Designing a nanobody against an Actinomyces ABC transporter

The target is an ABC transporter from Actinomyces, possibly just one domain of it. The site combines helices, loops and a little strand, with both nonpolar and charged side chains.

Target sequence: MEENGTVTHLSVEGLSVELCYARRGNFILDVSDLELPQGVTVLAGPNGAGKTTLLSVLAGRIRFARLHATLAAEPLEPSAVGLMPQSPQLPLDLRAREVLEHIAWLTGGSHTQARGRATNLLEEIGLSQDADKPVSKLSGGMHRRLAFAASNVTPAALLLLDEPTNDLDPLQRREILSLITKASRSRCVIVSTHALHDVLPVAQHVVVLDGGRVVHAGPVDDFLVRFAPDTRDGDEAYLACLDRAQAAA

Starting nanobody: EVQLVESGGGLVQAGDSLRLSCTASGRGFVLGNIAWFRQAPGKEREFVSVIIPYDGFTDYADSVRGRFSISADSAKNTVYLQMNSLKPEDTAVYYCAVSARFPVLGDVRESDFDHWGQGTQVTVSS

In silico complex, binder last:
Amino acid sequence: MEENGTVTHLSVEGLSVELCYARRGNFILDVSDLELPQGVTVLAGPNGAGKTTLLSVLAGRIRFARLHATLAAEPLEPSAVGLMPQSPQLPLDLRAREVLEHIAWLTGGSHTQARGRATNLLEEIGLSQDADKPVSKLSGGMHRRLAFAASNVTPAALLLLDEPTNDLDPLQRREILSLITKASRSRCVIVSTHALHDVLPVAQHVVVLDGGRVVHAGPVDDFLVRFAPDTRDGDEAYLACLDRAQAAA
Amino acid sequence: EVQLVESGGGLVQAGDSLRLSCTASGRGFVLGNIAWFRQAPGKEREFVSVIIPYDGFTDYADSVRGRFSISADSAKNTVYLQMNSLKPEDTAVYYCAVSARFPVLGDVRESDFDHWGQGTQVTVSS
């Protein structure tokens, strides 16, 4: 596959998954030839379709998975990956600032570097005036933004967000989507959701999983044209996509 | 500077249980990735269990799966290793380690961890 005499670099700064295979009991995740560009990709599918499993394999959490993937044409390394889990668990008695400082300090930086990093992250997520609040006193939306920052203390070229908009009211959702959009300007960001409509406004790419397999992948516009040509409604397109996939099985 | 202290080791008989604890001098220890390793006499240090309290992830070496359980208590800044149905083969010095880095795919290696405790001896007699 290598070019003779001239190295042709891919123009897309993104994630290429040649193979991602995992067995979890009776469930099989089997994904091949998935290309995800820089920007926001929404990963949609019913509960049990393999969304969390796929994110977990990419994040290095599945011991017996087989993963052949590159990021920006280099082998994917765990250090290049940030993960915001579905139910992030932050110590309730720590202050927001302390959460970010301690994670930064664990990465081997000085106390001064860790404090500086935490200050910048608090500003980015709009929590500078709440830096001294304990996690237990944060609203649900503030907690979500802090968890987002906690997953991003070490800058990562691949950012994986598992249901980051779940259980948020419309204002809180807008706030986290704004953070996701900003992060995607320099990164490959994958957002899983069971509520596709909530994320589509900031997404450039859609991947639909069903039964552990990719049943659609491509630009959002192509997805909407293919599955909801009259309305261009995201939820309609999603349901039509799943109906076709299940009928073909 | 993170300083880790293990406790709870001792001499027990096969079939008994022990609970090891790991705590750190600094708050926020449970924000990291915490693992237990062990080293039997004359053998290389080997992975036992890992927990990432932030996302609730846990994993175990095949030799201890189903017998050992790892947990974290964020309020006490402590990680526990509950060891049930102990066998003479479990005899080792048990070490606690912490890192902010995620483990490599399918392989939790000692080089993935930046800070280590001094270890606690567990001896299981027949």
């Amino acid at each position: 596959m290598e070019e003779n005499g001239t190295v042709t670099h891919l123009s897309v700064e993104g994630l290429s998954v040649e193979l991602c295979y995992a067995r979890r009991g009776n469930f099989i995740l089997d994904v091949s030839d998935l290309e995800l560009p820089q920007g926001v990709t929404v990963l949609a599918g019913p509960n049990g379709a393999g969304k969390t499993t796929l994110l977990s394999v990419l994040a290095g959490r599945i011991r017996f998975a087989r993963l052949h993937a590159t990021l920006a044409a280099e082998p994917l390394e765990p250090s290049a990956v940030g993960l915001m889990p579905q139910s992030p668990q932050l110590p309730l008695d720590l202050r927001a600032r302390e959460v970010l400082e301690h994670i930064a300090w664990l990465t081997g930086g000085s106390h001064t570097q860790a404090r500086g990093r935490a200050t910048n992250l608090l500003e980015e997520i709009g929590l500078s005036q709440d830096a001294d609040k304990p996690v237990s006193k944060l609203s649900g939306g503030m907690h979500r933004r802090l968890a987002f920052a906690a997953s991003n203390v070490t800058p990562a070229a691949l950012l994986l967000l598992d249901e980051p908009t779940n259980d948020l009211d419309p204002l809180q959702r807008r706030e986290i989507l704004s953070l996701i959009t900003k992060a995607s300007r320099s990164r490959c960001v994958i957002v899983s959701t069971h509520a596709l409509h909530d994320v589509l406004p900031v997404a450039q790419h859609v991947v639909v999983l069903d039964g552990g397999r990719v049943v659609h992948a491509g630009p959002v516009d192509d997805f909407l044209v293919r599955f909801a040509p009259d309305t261009r409604d995201g939820d309609e397109a999603y349901l039509a996509c799943l109906d076709r996939a299940q009928a073909a099985a | 500077e993170v300083q880790l202290v293990e406790s709870g080791g001792g001499l027990v008989q096969a079939g008994d249980s022990l609970r090891l604890s790991c705590t750190a001098s600094g708050r926020g220890f449970v924000l990291g990735n915490i693992a237990w390793f062990r080293q039997a006499p004359g053998k290389e240090r080997e992975f036992v269990s890992v927990i990432i309290p932030y996302d609730g992830f846990t994993d175990y070496a095949d030799s201890v799966r189903g017998r050992f359980s790892i947990s974290a208590d964020s309020a006490k800044n402590t990680v526990y290793l509950q060891m049930n149905s102990l066998k003479p083969e479990d005899t080792a010095v048990y070490y606690c380690a912490v890192s902010a880095r995620f483990p490599v795919l399918g392989d939790v290696r000692e080089s993935d961890f930046d800070h280590w405790g001094q270890g606690t001896q567990v001896t299981v007699s027949s």

Every structure and binding outcome here comes from computer prediction, not experiment. Each round makes swaps in the template, the best nanobody so far, and is compared with it. Residues are numbered sequentially along each chain, not by an antibody scheme, and belong to the nanobody unless marked as the target's.

1. What does L105N+D114V do in CDR3? Predicted binding is about the same, so the template stays. N105 keeps the leucine's contact with target G60 and adds target P78, while position 114 only grazes target L106 either way. Neither original side chain seems essential.

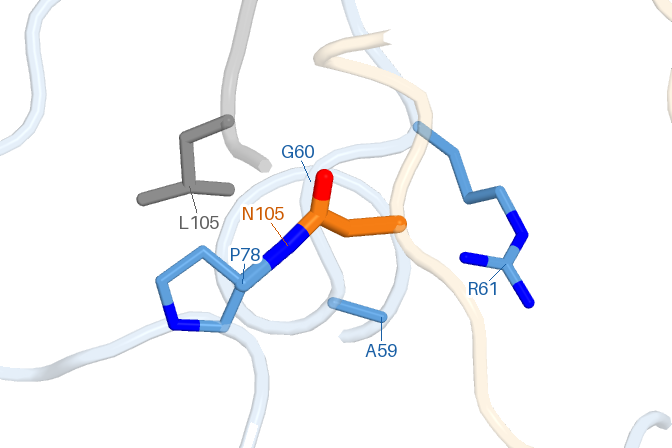
L105N near target G60 and P78, with the old binder overlaid on the new pose; close-ups show old side chains gray, new ones orange and target residues blue. In every panel, a dashed line is a polar contact in that particular model; the text counts only contacts that most of the models share.

2. How does Y54Q+G56F fare in CDR2? Predicted binding is much weaker, and the pair is dropped. Y54 lay against target P85, P88, L90 and A150 and made several hydrogen bonds, while G56 brushed target Q89. The variant cannot be placed reliably, so lost nonpolar packing and crowding at 56 are only possibilities.

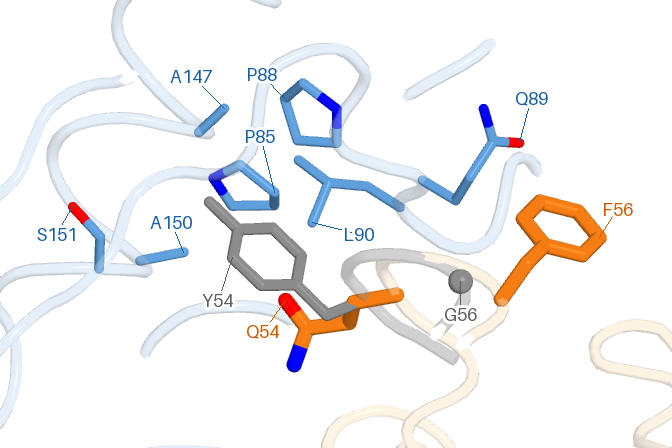
Y54Q+G56F with target P85, P88, Q89 and L90.

3. What follows from G28Y+L31Y in CDR1? The template stays, as predicted binding weakens. Y28 now packs against target L94 and H102. L31 sat among target P91, L94, V99, H102 and I103; Y31 trades L94 for L90, and Y54 loses its hydrogen bond to target S151. Two added rings may fit this largely nonpolar patch poorly.

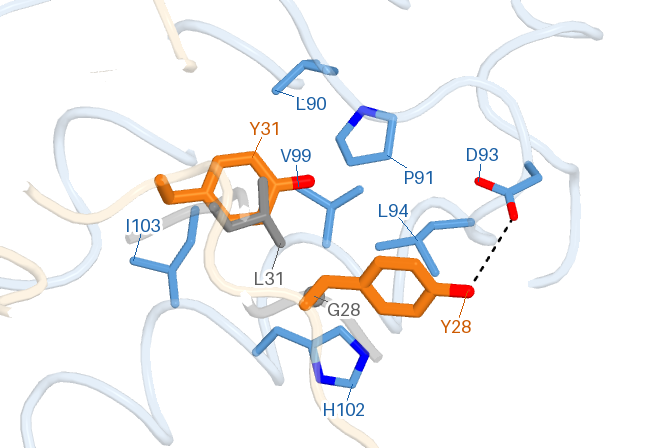
G28Y+L31Y with target L90, P91, L94, V99, H102 and I103.

4. What about Y54F+P103E? Predicted binding hardly changes, and neither swap is kept. F54 retains the nonpolar packing and the backbone hydrogen bond with target Q89, but loses the bonds to target A147 and S151, suggesting that the hydroxyl is dispensable. In CDR3, E103 touches the target only lightly, as proline did.

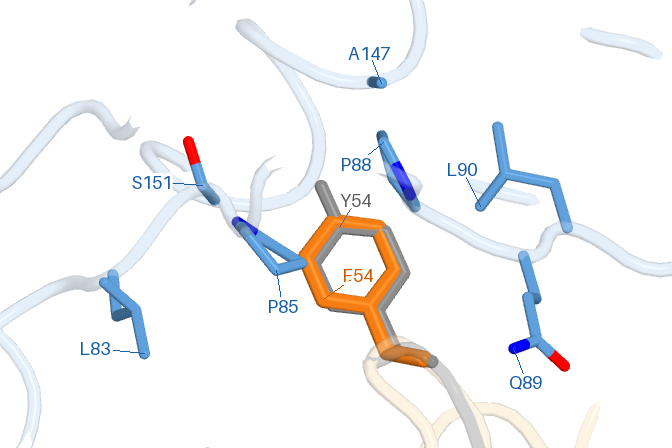
Y54F with target P85, P88, Q89, L90, A147 and S151.

5. How does CDR3 respond to V104F+G106Y? Predicted binding is stronger, and this becomes the template. V104 reached only target P78, whereas F104 also covers target A59, G60, L76 and E77. Y106 rests against target R63, which glycine merely skimmed. R101 gains contact with target S79, and L105 a backbone hydrogen bond with target G60. The larger side chains probably seat the loop better, though their shares cannot be separated.

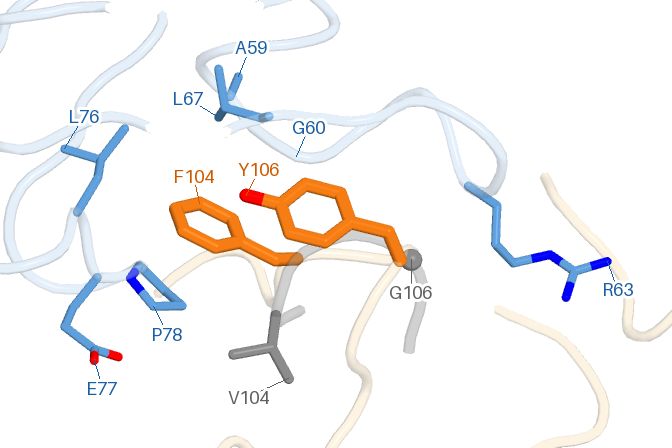
V104F+G106Y with target A59, G60, R63, L76, E77 and P78.

6. What comes of D55M+D112S? The pair is discarded, with much weaker predicted binding. M55 lies against target R61, L83 and P85 but cannot make the aspartate's salt bridge to that arginine, and several CDR3 contacts disappear. The lost charge pairing is a likely cause, although position 112, with no steady target contact before or after, could affect loop shape.

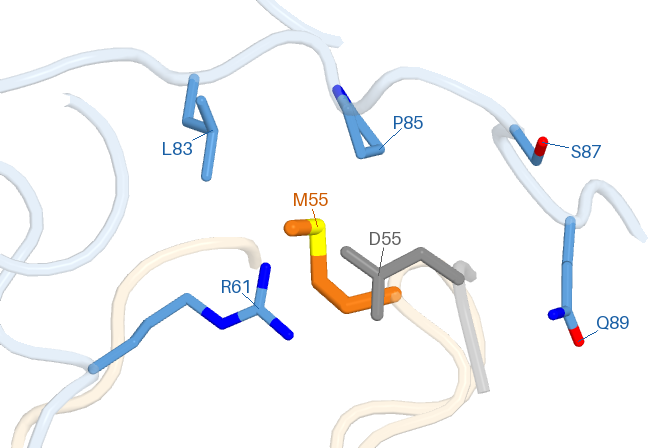
D55M with target R61, L83 and P85.

7. Does G26A+P103D change anything? Predicted binding weakens, so the template stands. In CDR1, A26 presses on target W105, which glycine only grazed. Position 103 remains peripheral, yet nearby R101, F104 and L105 each lose a contact. The loop may have shifted, but glutamate was tolerated here in round 4, so neither losing proline nor adding negative charge is a sufficient explanation.

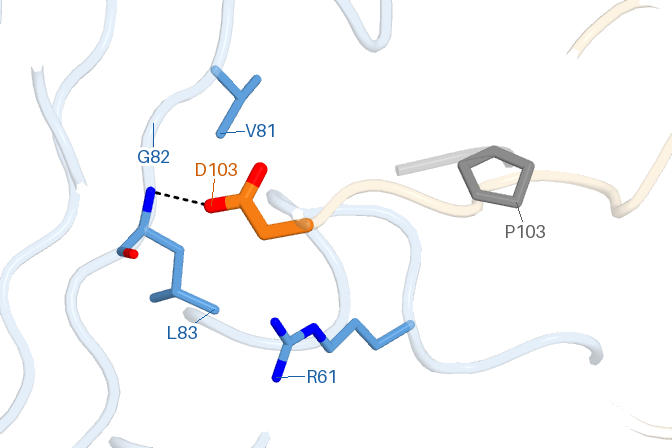
P103D near target R61, V81 and L83, with the old binder overlaid on the new pose.

8. What happens with Y54K+F57L in CDR2? Predicted binding is far weaker, and the template is retained. Y54 packed against target P85, P88 and L90, and F57 against target R61; the variant has no trustworthy placement. A charge beside nonpolar residues could be costly, as could removing a ring from beside an arginine.

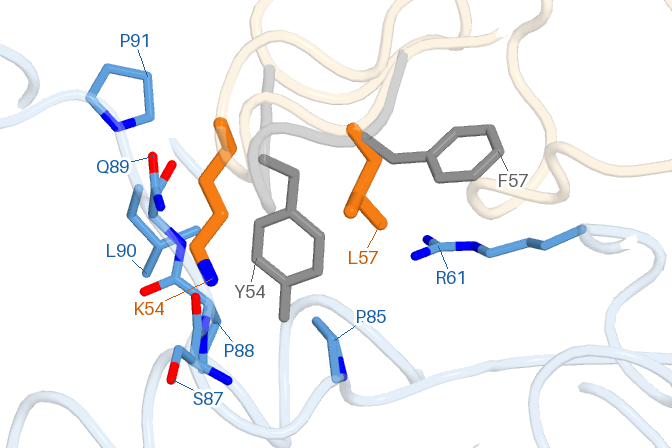
Y54K+F57L near target R61, P85, P88 and L90, with the variant overlaid on the earlier design's pose.

9. Where does L31I+Y106G lead? It gives weaker predicted binding and is set aside. I31 keeps target P91, V99 and I103 but misses L94 and H102, perhaps because isoleucine branches closer to the backbone. G106 gives up the packing on target R63, and F104 loses target A59 and G60. Either swap could be responsible.

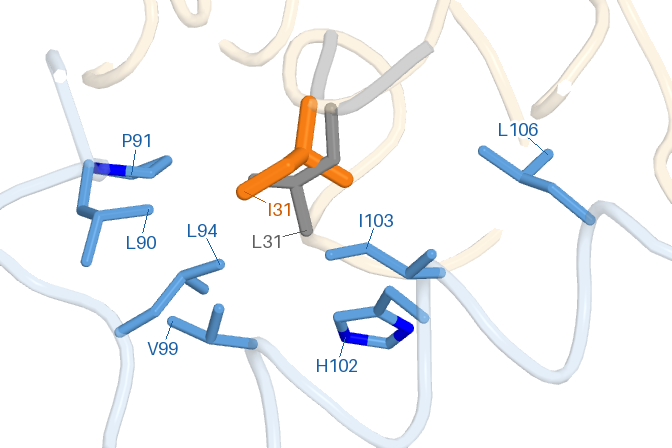
L31I with target P91, L94, V99, H102 and I103.

10. What is the effect of R27N+F102W? Predicted binding is weaker, leaving the template in place. In CDR1, N27 meets target H102 but lacks the arginine's salt bridge to target D93. In CDR3, F102 lay on target A59, G60 and R61, whereas W102 only brushes target A150, S151 and T154. Both the lost charge and the displaced ring plausibly contribute.

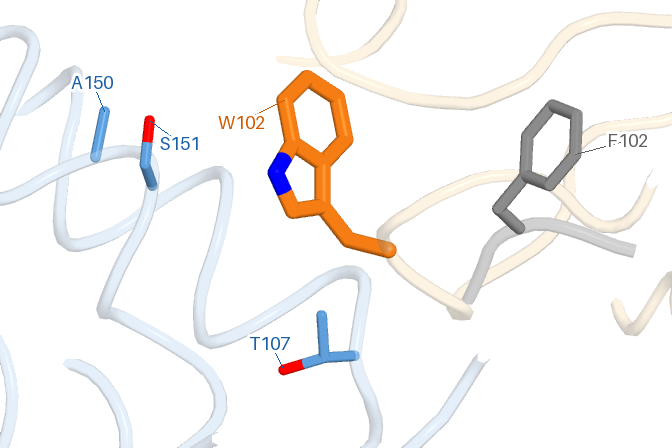
F102W near target T107, A150 and S151, with the old binder overlaid on the new pose.

11. How does I52N+A100N turn out? Predicted binding is much weaker, so neither carries forward. Position 52 in CDR2 still skims target R61, and position 100 in CDR3 still packs against target L106 and T107. These unchanged contacts do not explain the drop, though R101 and F104 lose some of theirs. Polar amides may be hard to bury here.

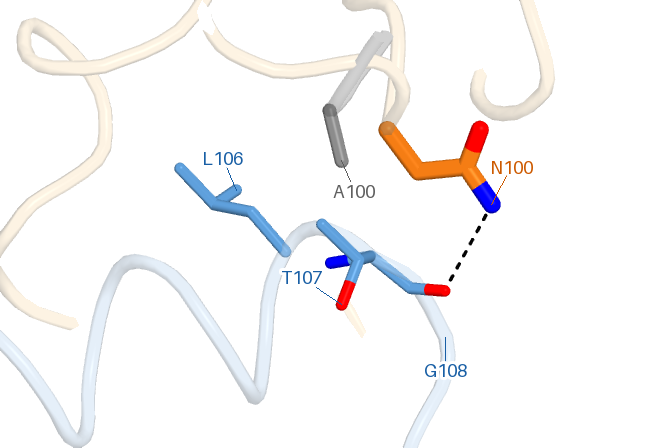
A100N with target L106, T107 and G108.

12. What does Y54P+P103G bring? The template holds, since predicted binding is far weaker. P54 keeps the backbone hydrogen bond with target Q89 but loses the tyrosine's packing, including on target L90. G103 makes only glancing contact, while F102 and F104 lose some packing. Proline may constrain CDR2 awkwardly, and glycine may loosen CDR3.

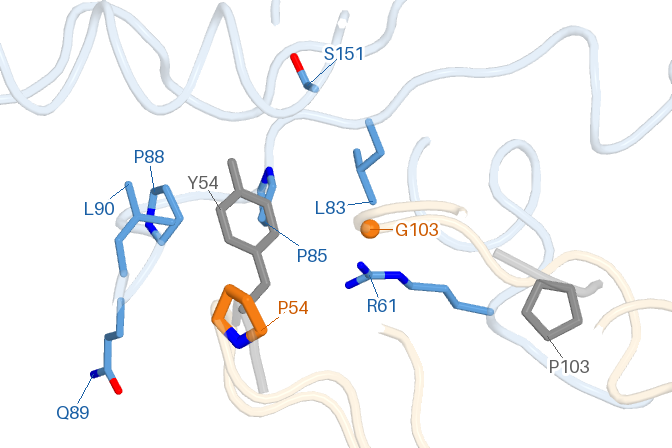
Y54P+P103G with target R61, L83, P85, P88, Q89 and L90.

13. What results from Y54L+Y106T? Predicted binding strengthens, making this the template. L54 keeps the backbone bond with target Q89 and the packing on target L90, while giving up target P85, P88 and A147. T106 rests on target R63, as tyrosine did. The contacts do not explain the gain, but neither position appears to need a ring.

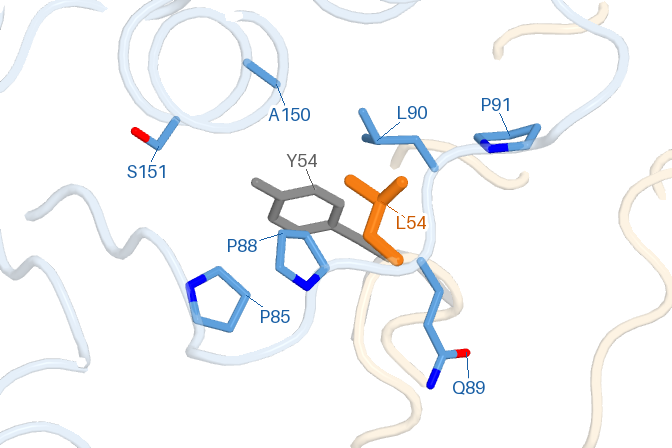
Y54L with target P85, P88, Q89 and L90.

14. How does D59N+F104L compare? Predicted binding is much weaker, and the pair is rejected. In CDR2, neutral N59 only grazes target R63, where aspartate made a salt bridge. L104 keeps target G60 and P78 but no longer reaches target A59, L76, E77 or V81. Both losses probably matter, though neither is tested alone.

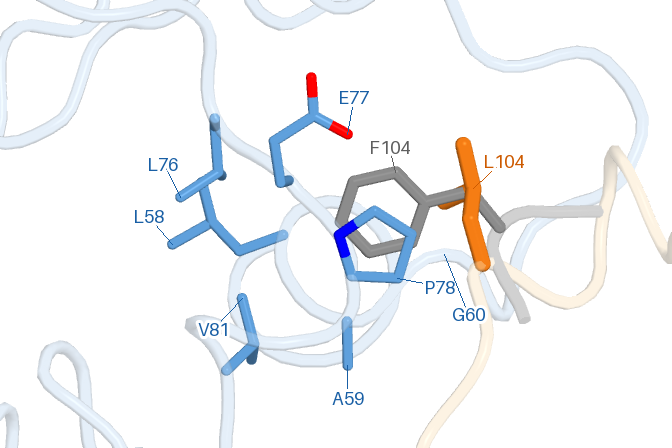
F104L with target A59, G60, L76, E77, P78 and V81.

The best design comes from round 13 and differs from the start by Y54L+V104F+G106T. Its predicted binding is stronger than the starting nanobody's, and its modelled interface is moderately confident.

Final nanobody: EVQLVESGGGLVQAGDSLRLSCTASGRGFVLGNIAWFRQAPGKEREFVSVIIPLDGFTDYADSVRGRFSISADSAKNTVYLQMNSLKPEDTAVYYCAVSARFPFLTDVRESDFDHWGQGTQVTVSS

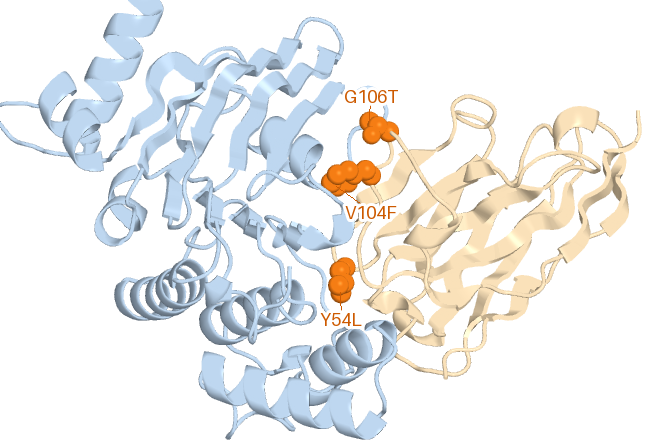
The whole final complex, with the target pale blue, the binder pale orange and side chains that differ from the start as orange spheres.

What does this target want? Because swaps came in pairs, each preference is an inference. The predictions favor phenylalanine at 104, spread over target A59, G60 and L76 to P78, supported by F102 and by threonine or tyrosine at 106 against target R63. They favor a hydrophobic side chain at 54 that reaches target L90, with leucine sufficient, and leucine at 31 in the patch around target V99 and I103. They also favor keeping three salt bridges: R27 to target D93, D55 to target R61, and D59 to target R63.

The predictions argue against neutralizing those charges, placing glutamine, lysine or proline at 54, reshaping 31, enlarging 102, shrinking 104, or introducing asparagines at 52 and 100 together.